Q: The target is the copper resistance protein CopC from Alphaproteobacteria, possibly a single domain of it: MNHFLKLLTLVSFGTAVFSQALAHSDIEMTIPDNEAILEEVPETITIHMISKVRLTKVEMQYEDHPIVKIDISEYKKFQKEFTLTIETMGAGIYGIFWRALGQDGHPMNGSFTFTVIE

The starting nanobody, numbered sequentially along its chain, is: QVQLVESGGGLVQPGGSLRLSCVASGFTVSEYTMNWFRQAPGKEREFVAGVVKGTDATYYADSVKGRFTVSRDDAKNTVYLQMNSLKPEDTGVYYCKRTEILTRDELWGQGTQVTVSS

Predicted starting complex, target first:
């Protein structure tokens, strides 16, 4: 009886964690992390999706400069992880904007930012 | 009403100092990255300095590193630019800017004139 109740309690904690995960966006994580402060402009960015998607567009904005497209031509398949080369622009705020399609064809989008202080 | 009001500009000799102030109304300055820009006659606005939202981290254009210091006083909801060792090249209208890069939302002040004349 006590061992069964302890097992149910552990399942309860696992359920709470699972519920918390379902409340999050389509992104599992990014590199750099959203709102990260860096001392150097990274050569690449990485986007980890919660589910498989087909990436359709990625754009970068550096400060008040015009938005530029990031090359995504290597990524033609539905997948969870994308590593993209970015142009080094210097110290300042970088915004990354992405668009994708889910496997059921629905559109998704999101964004993240990081700041380079060097 | 959301606004930024710059002050503290003026005429100064080369080698002199000025402190600019940017008073914010209608929002909390620490919740946004706050920038200084400047514009010389007939030129594009150029970045000068910034302070990163939620932190004390600062960053500068190469042309002003070591001479200018940006700071934020949260109690007064004010951003400062301390300008030392001023040069004729520093002449221009100085603008305070609130930046939210992910929404592409921008707020500019009216500007304050700085003239460095030998």

A: Every structure and effect discussed here is predicted, and none rests on a binding measurement.

Q: Round one is K53→S in the binder's CDR2, where lysine rests against target E35 and forms a salt bridge with it. If I drop this substitution, do I miss a better binder?

A: No, drop it; predicted binding declines steeply, and no reliable complex emerges. A long, positively charged side chain probably suits this acidic spot better than a short, neutral one. The starting design remains the parent sequence.

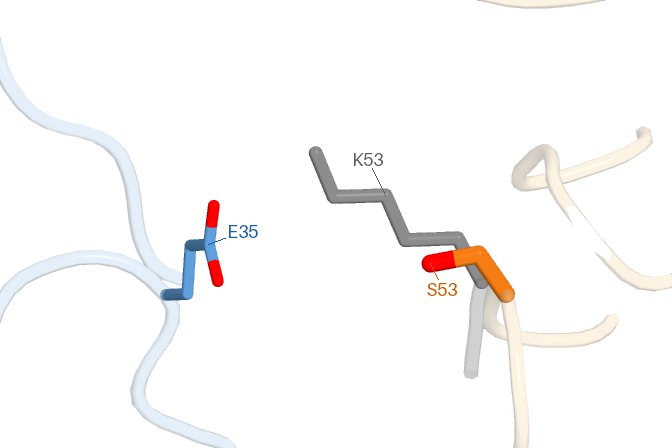
Binder K53→S beside target E35, with the old side chain gray, the new one orange and target residues blue. Each close-up shows one of several predicted models, with close polar atoms joined by dashes; the text follows the consensus of the predictions, so the two can differ.

Q: Next come Y59→F in CDR2 and I101→V in CDR3. The tyrosine hydrogen-bonds to target E63 and lies against A91, G92, T115 and I117; the isoleucine contacts target Q61, I93, Y94 and G95. Which way does predicted affinity shift?

A: Sharply downward, with no dependable pose, so neither is kept. One removes a hydroxyl and the other shortens a hydrophobic side chain, and either could be responsible.

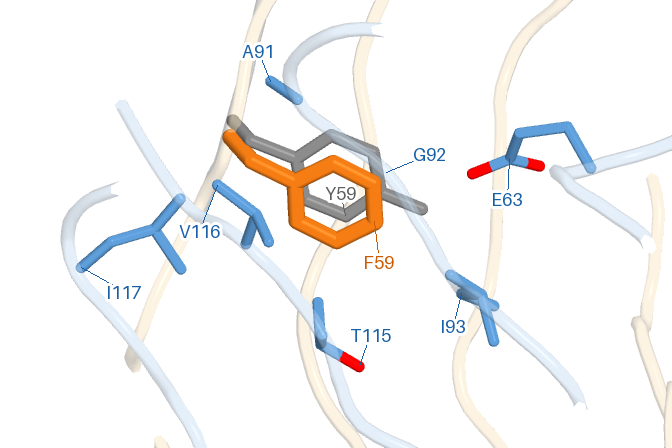
Y59→F with target E63, A91, G92, T115 and I117.

Q: CDR1's N35 hydrogen-bonds to target E63. CDR3's R104 forms a salt bridge with target E59 and touches I67 and F97. Are N35→Q and R104→H together harmful or helpful?

A: Helpful, by prediction, and both enter the parent sequence. Q35 keeps the bond to target E63, while H104 stays against target F97 and trades the salt bridge for a hydrogen bond to target Q61. Binder F37 loses contact with target D64, and binder Y59 loses its bond to target E63. The new polar arrangement may fit better, though neither substitution can be credited alone.

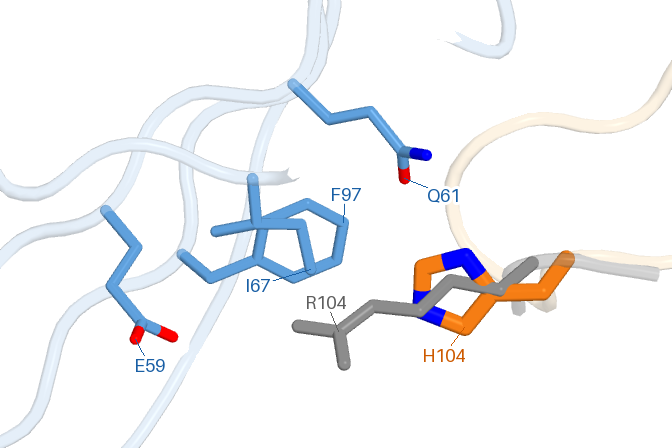
R104→H with target E59, Q61, I67 and F97.

Q: Can you tell me whether A57→S damages the interface? This CDR2 alanine sits against target I37.

A: No, predicted binding holds about level. Serine touches the same isoleucine, probably because it is nearly as small. With no clear gain, the parent sequence keeps alanine.

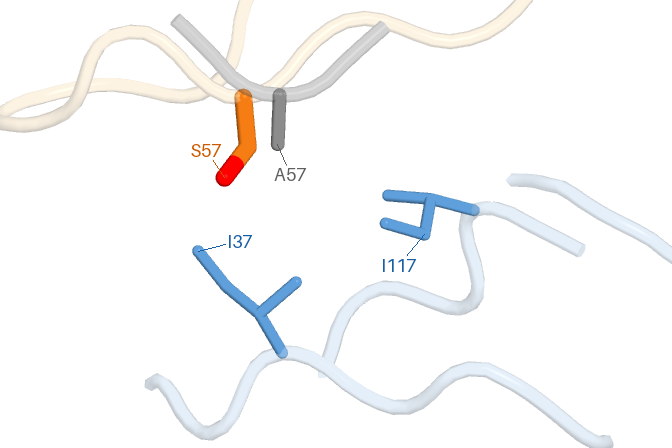
A57→S near target I37 and I117.

Q: CDR2's T55 also touches target I37, and binder I101 covers target Q61 and I93 through G95. Would skipping T55→V with I101→P mean missing a better binder?

A: No, skip the pair; predicted binding falls heavily, and the binder has no trustworthy placement. Valine resembles threonine in shape, whereas proline constrains the backbone. That makes proline the likelier cause, though this round cannot separate them.

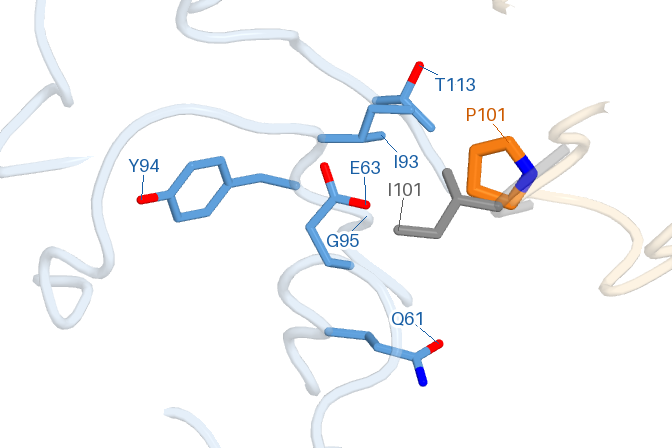
I101→P with target Q61, I93, Y94 and G95.

Q: Binder T33 in CDR1 and T99 in CDR3 both contact target I93. Predict the direction of affinity with T33→H and T99→V.

A: Neither direction; predicted affinity is about unchanged. Both new residues still meet target I93, while binder A57 loses touch with target I37. These positions seem to allow some variety, but the pair is not carried forward.

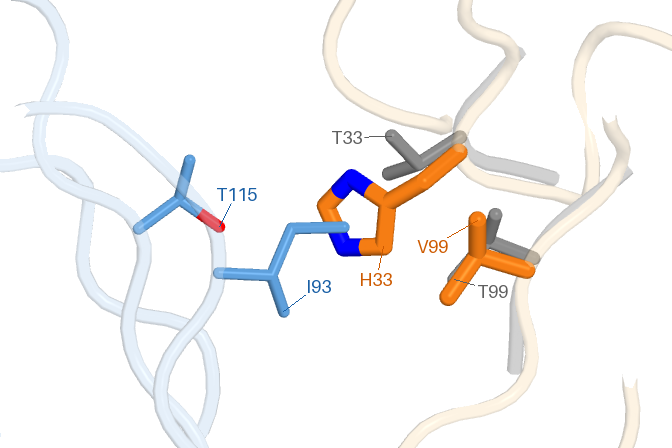
T33→H and T99→V near target I93 and T115.

Q: In CDR2, T55 leans on target I37 and T58 only grazes target I117. Does T55→Y with T58→S help or harm the complex?

A: It is predicted to harm it, so both threonines stay. Y55 still contacts target I37 and S58 still grazes target I117, so the contacts do not explain the decline. An aromatic ring may be too bulky at 55.

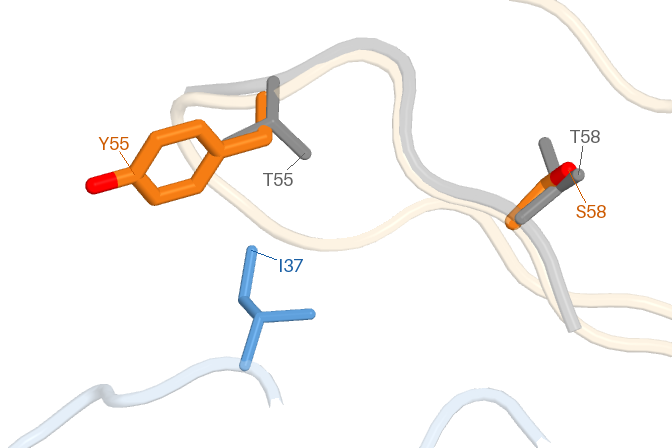
T55→Y and T58→S, shown with target I37.

Q: CDR3's L102 lies across target F97, F112 and T113. Does L102→P damage the interface?

A: Yes, predicted binding suffers, and leucine stays. Proline retains only target F97. Binder T103 gains hydrogen bonds to target Q61, but H104 loses its own, and binder I101 leaves target Y94 and G95. Proline probably reshapes the loop and lifts it partly off the target's strands.

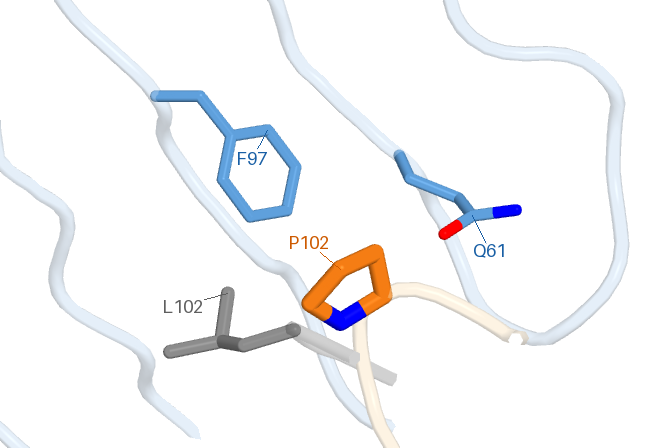
L102→P with target Q61 and F97, the old binder superimposed on the new pose.

Q: Binder Y59 covers target A91, G92, T115 and I117, and binder T99 touches target I93. I'm tempted to pass over Y59→D with T99→V. Would I lose a better binder?

A: No; predicted binding drops severely, with no credible pose, and the pair is discarded. T99→V was tolerated alongside T33→H, which points toward the aspartate. A small, charged group is probably a poor replacement for a ring on this largely nonpolar patch.

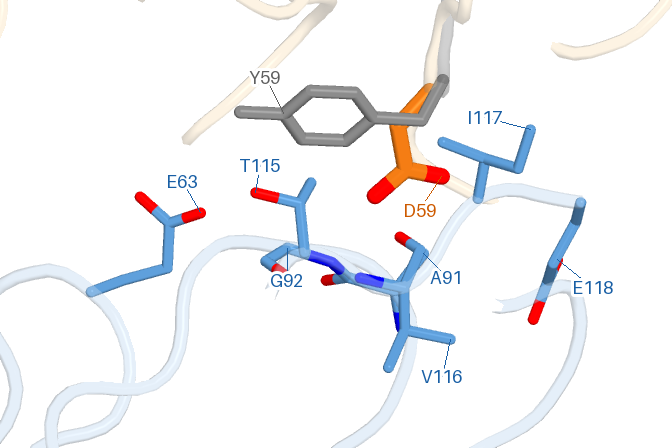
Y59→D near target A91, G92, T115 and I117, the variant superimposed on the earlier pose.

Q: Now I101→P comes alone, replacing the isoleucine that contacts target Q61, I93, Y94 and G95. Where does predicted affinity go?

A: Far down, so isoleucine stays. Proline reaches only target I93 and T113. Binder H104 also loses its bond to target Q61, and binder T55 leaves target I37. Isoleucine's reach and a less constrained backbone probably help seat the binder, and proline alone could account for the earlier loss with T55→V.

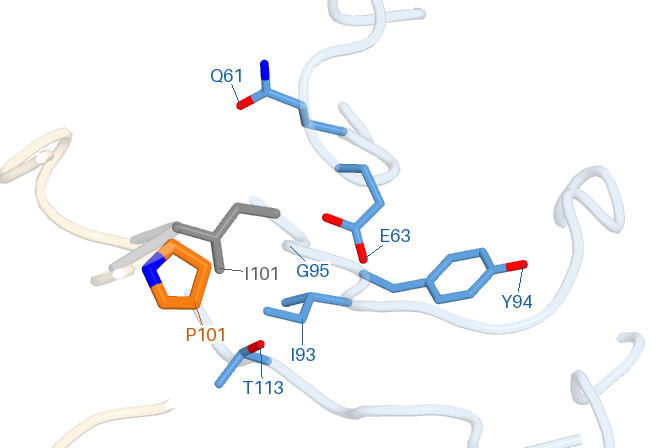
I101→P with target Q61, I93, Y94, G95 and T113.

Q: CDR2's V52 contacts target I37 and T115. Is V52→L harmful or helpful?

A: Very harmful in the prediction, which yields no convincing complex. Leucine is also hydrophobic, but it is longer and branches differently, so the space beside these strand residues may fit only a compact side chain. Valine is retained.

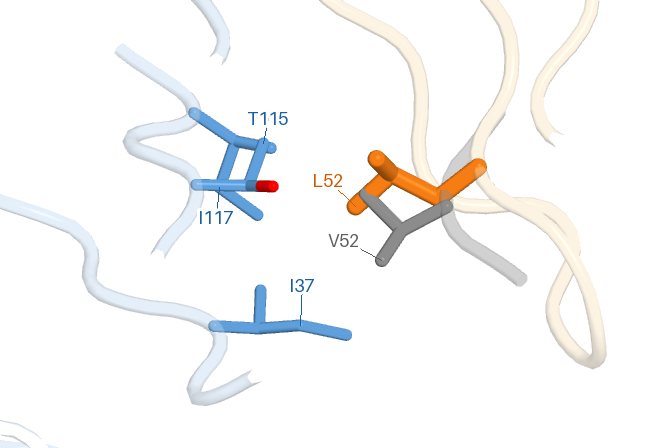
V52→L with target I37, T115 and I117.

Q: Binder T58 just brushes target I117, while binder Y59 rests on target A91, G92, T115 and I117. Would T58→D with Y59→L damage the interface?

A: Yes, predicted binding suffers greatly and no pose is dependable, so neither is kept. Leucine lacks the broad, flat face of a ring, and aspartate adds charge near a hydrophobic residue. Either might matter.

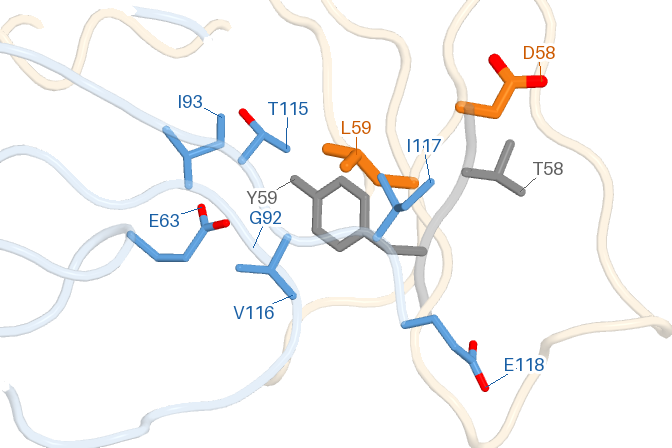
T58→D and Y59→L near target G92, T115, I117 and E118.

Q: T55→F replaces the binder threonine that touches target I37. If I leave it out, am I missing a better binder?

A: No, leave it out; predicted binding declines. Phenylalanine still meets target I37, so no lost contact explains this. Since the tyrosine variant also fares worse, the position probably prefers something smaller than an aromatic ring.

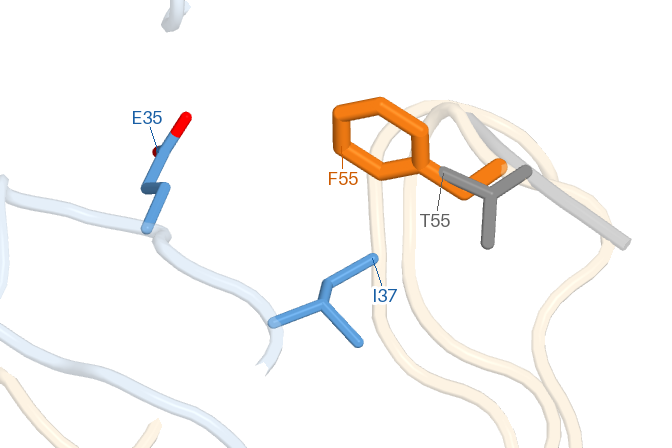
T55→F near target E35 and I37.

Q: Binder K53 forms a salt bridge with target E35, and binder L102 contacts target F97, F112 and T113. Which direction do you predict for K53→R with L102→W?

A: Steeply downward in predicted affinity, and the parent sequence stands. Arginine keeps the salt bridge, but tryptophan leaves target F97 and F112, lying against G95, I96, S111 and T113. Binder H104 loses target Q61 and F97, and binder E106 comes close to the like-charged target D64. The large ring probably displaces CDR3, although it is not tested alone.

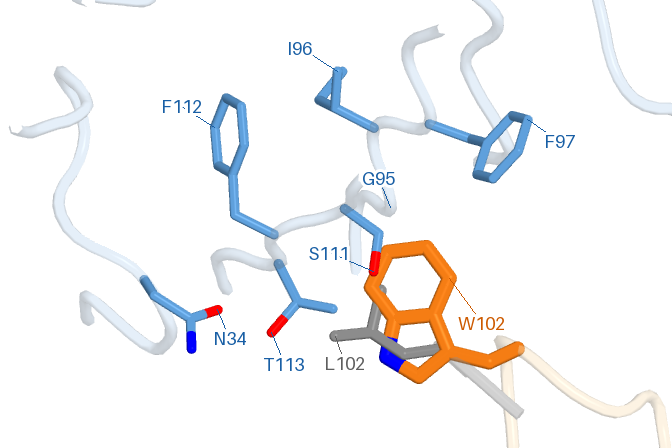
L102→W with target G95, I96, F97, S111, F112 and T113.

Q: Is Y59→W helpful or harmful? The binder's tyrosine sits on target A91, G92, T115 and I117.

A: Helpful, according to the prediction, and W59 joins the parent sequence. Tryptophan keeps all those contacts and adds target I93. Its broader ring probably covers more of this patch, where the target's alanine and glycine leave room.

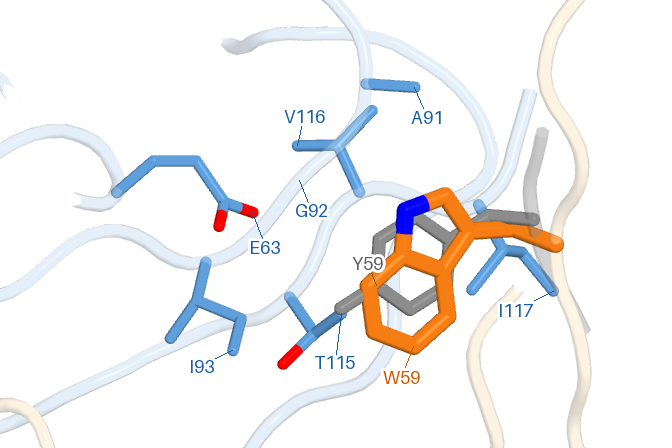
Y59→W with target A91, G92, I93, T115 and I117.

Q: Binder V52 touches target I37 and T115, and binder T99 touches target I93. Does V52→F with T99→F damage the interface?

A: Yes, predicted binding deteriorates badly, with no reliable placement, and both are set aside. Crowding at 52 would agree with the leucine result, though the ring at 99 may contribute too.

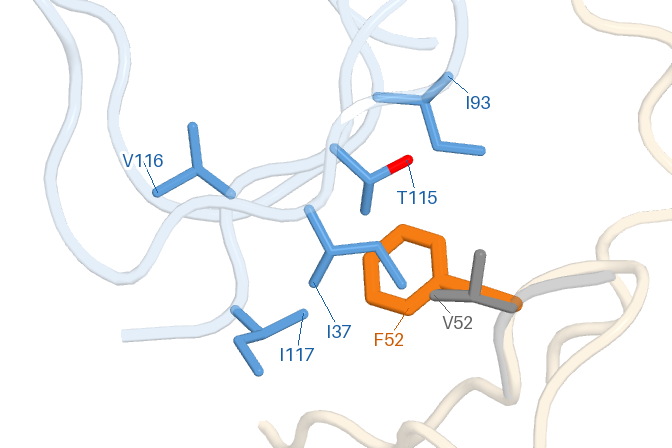
V52→F near target I37, I93 and T115, the variant superimposed on the earlier pose.

Q: Binder Q35 hydrogen-bonds to target E63, and binder L102 lies against target F97, S111, F112 and T113. Would dropping Q35→P with L102→I cost me a better binder?

A: No, drop them; predicted binding is far weaker and the pose is uncertain. Proline cannot donate that hydrogen bond and may distort the backbone, while isoleucine's branching may fit less well than leucine's. Their effects cannot be separated.

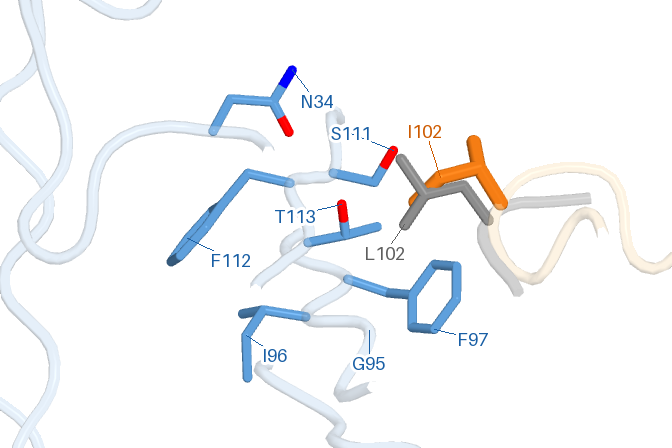
L102→I with target F97, S111, F112 and T113.

Q: Binder K53 pairs with target E35, and binder A57 touches target I37. How does predicted affinity move with K53→S and A57→V?

A: Strongly downward, so neither is adopted. Serine makes no lasting target contact. Valine reaches target I37 and I117, but binder V52 loses target T115, binder T55 loses target I37, and binder L102 loses target S111. Serine was already costly alone, and valine evidently does not make up for it.

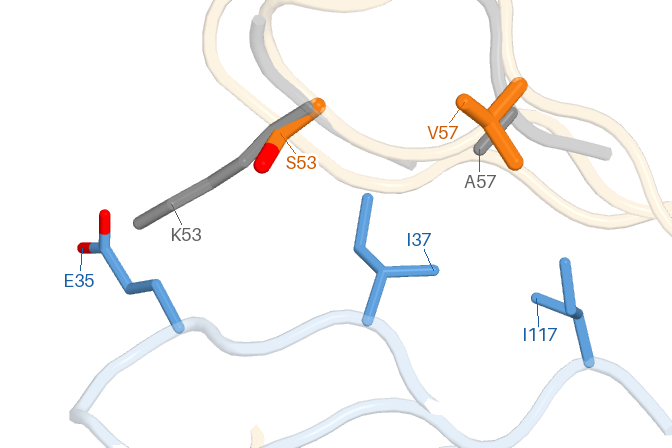
K53→S and A57→V with target E35, I37 and I117.

Q: Binder K53 has its salt bridge to target E35, and CDR3's E106 is only just in contact with target D64. Are K53→R and E106→R together harmful or helpful?

A: They are predicted to help, and both are carried forward. R53 now only skims target E35. R106 forms a salt bridge with target D64 and hydrogen-bonds to target Q61 and the backbone of E63, which binder I101 now also touches. Reversing the charge beside this acidic loop is the likelier source of the gain, though neither substitution is isolated.

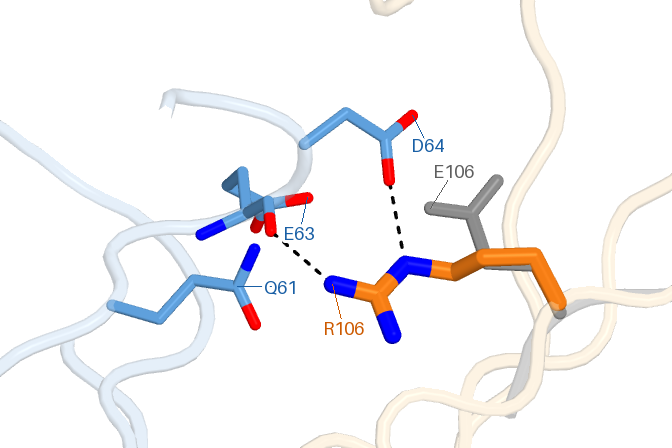
E106→R with target Q61, E63 and D64, the old binder superimposed on the new pose.

Q: Which design is best overall?

A: The one carrying N35→Q, K53→R, Y59→W, R104→H and E106→R. It is predicted to bind far better than the start, with a confidently modelled interface.

Its sequence is: QVQLVESGGGLVQPGGSLRLSCVASGFTVSEYTMQWFRQAPGKEREFVAGVVRGTDATWYADSVKGRFTVSRDDAKNTVYLQMNSLKPEDTGVYYCKRTEILTHDRLWGQGTQVTVSS

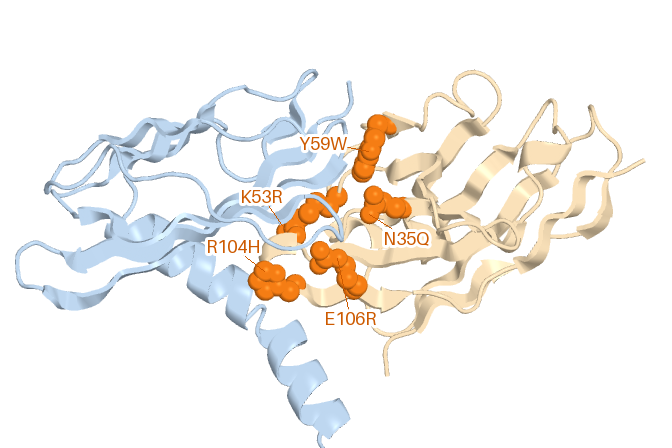
The whole final complex, with the target pale blue, the binder pale orange and side chains that differ from the start as orange spheres.

Q: What does this target want from a binder?

A: The predictions favor closely fitted hydrophobic side chains on its strands. That means a broad aromatic at binder 59, with tryptophan the best tried, over target A91, G92, I93, T115 and I117. It also means isoleucine at binder 101 over target I93 through G95, and leucine at binder 102 against target F97 and S111 through T113. Around target I37, they favor compact binder residues: V52, T55 and alanine or serine at 57.

Around target Q61, E63 and D64, they favor hydrogen-bond donors and positive charge, supplied by binder Q35, H104 and R106, with binder K97 also pairing with target D64. Binder 53 does best with a long, basic side chain, although the best design lacks its salt bridge to target E35.

The predictions argue against proline at binder 101 or 102, serine at 53, extra bulk at 52 and aromatic rings at 55. On evidence from paired substitutions only, they also discourage nonaromatic residues at 59, tryptophan at 102 and an acidic side chain facing target D64.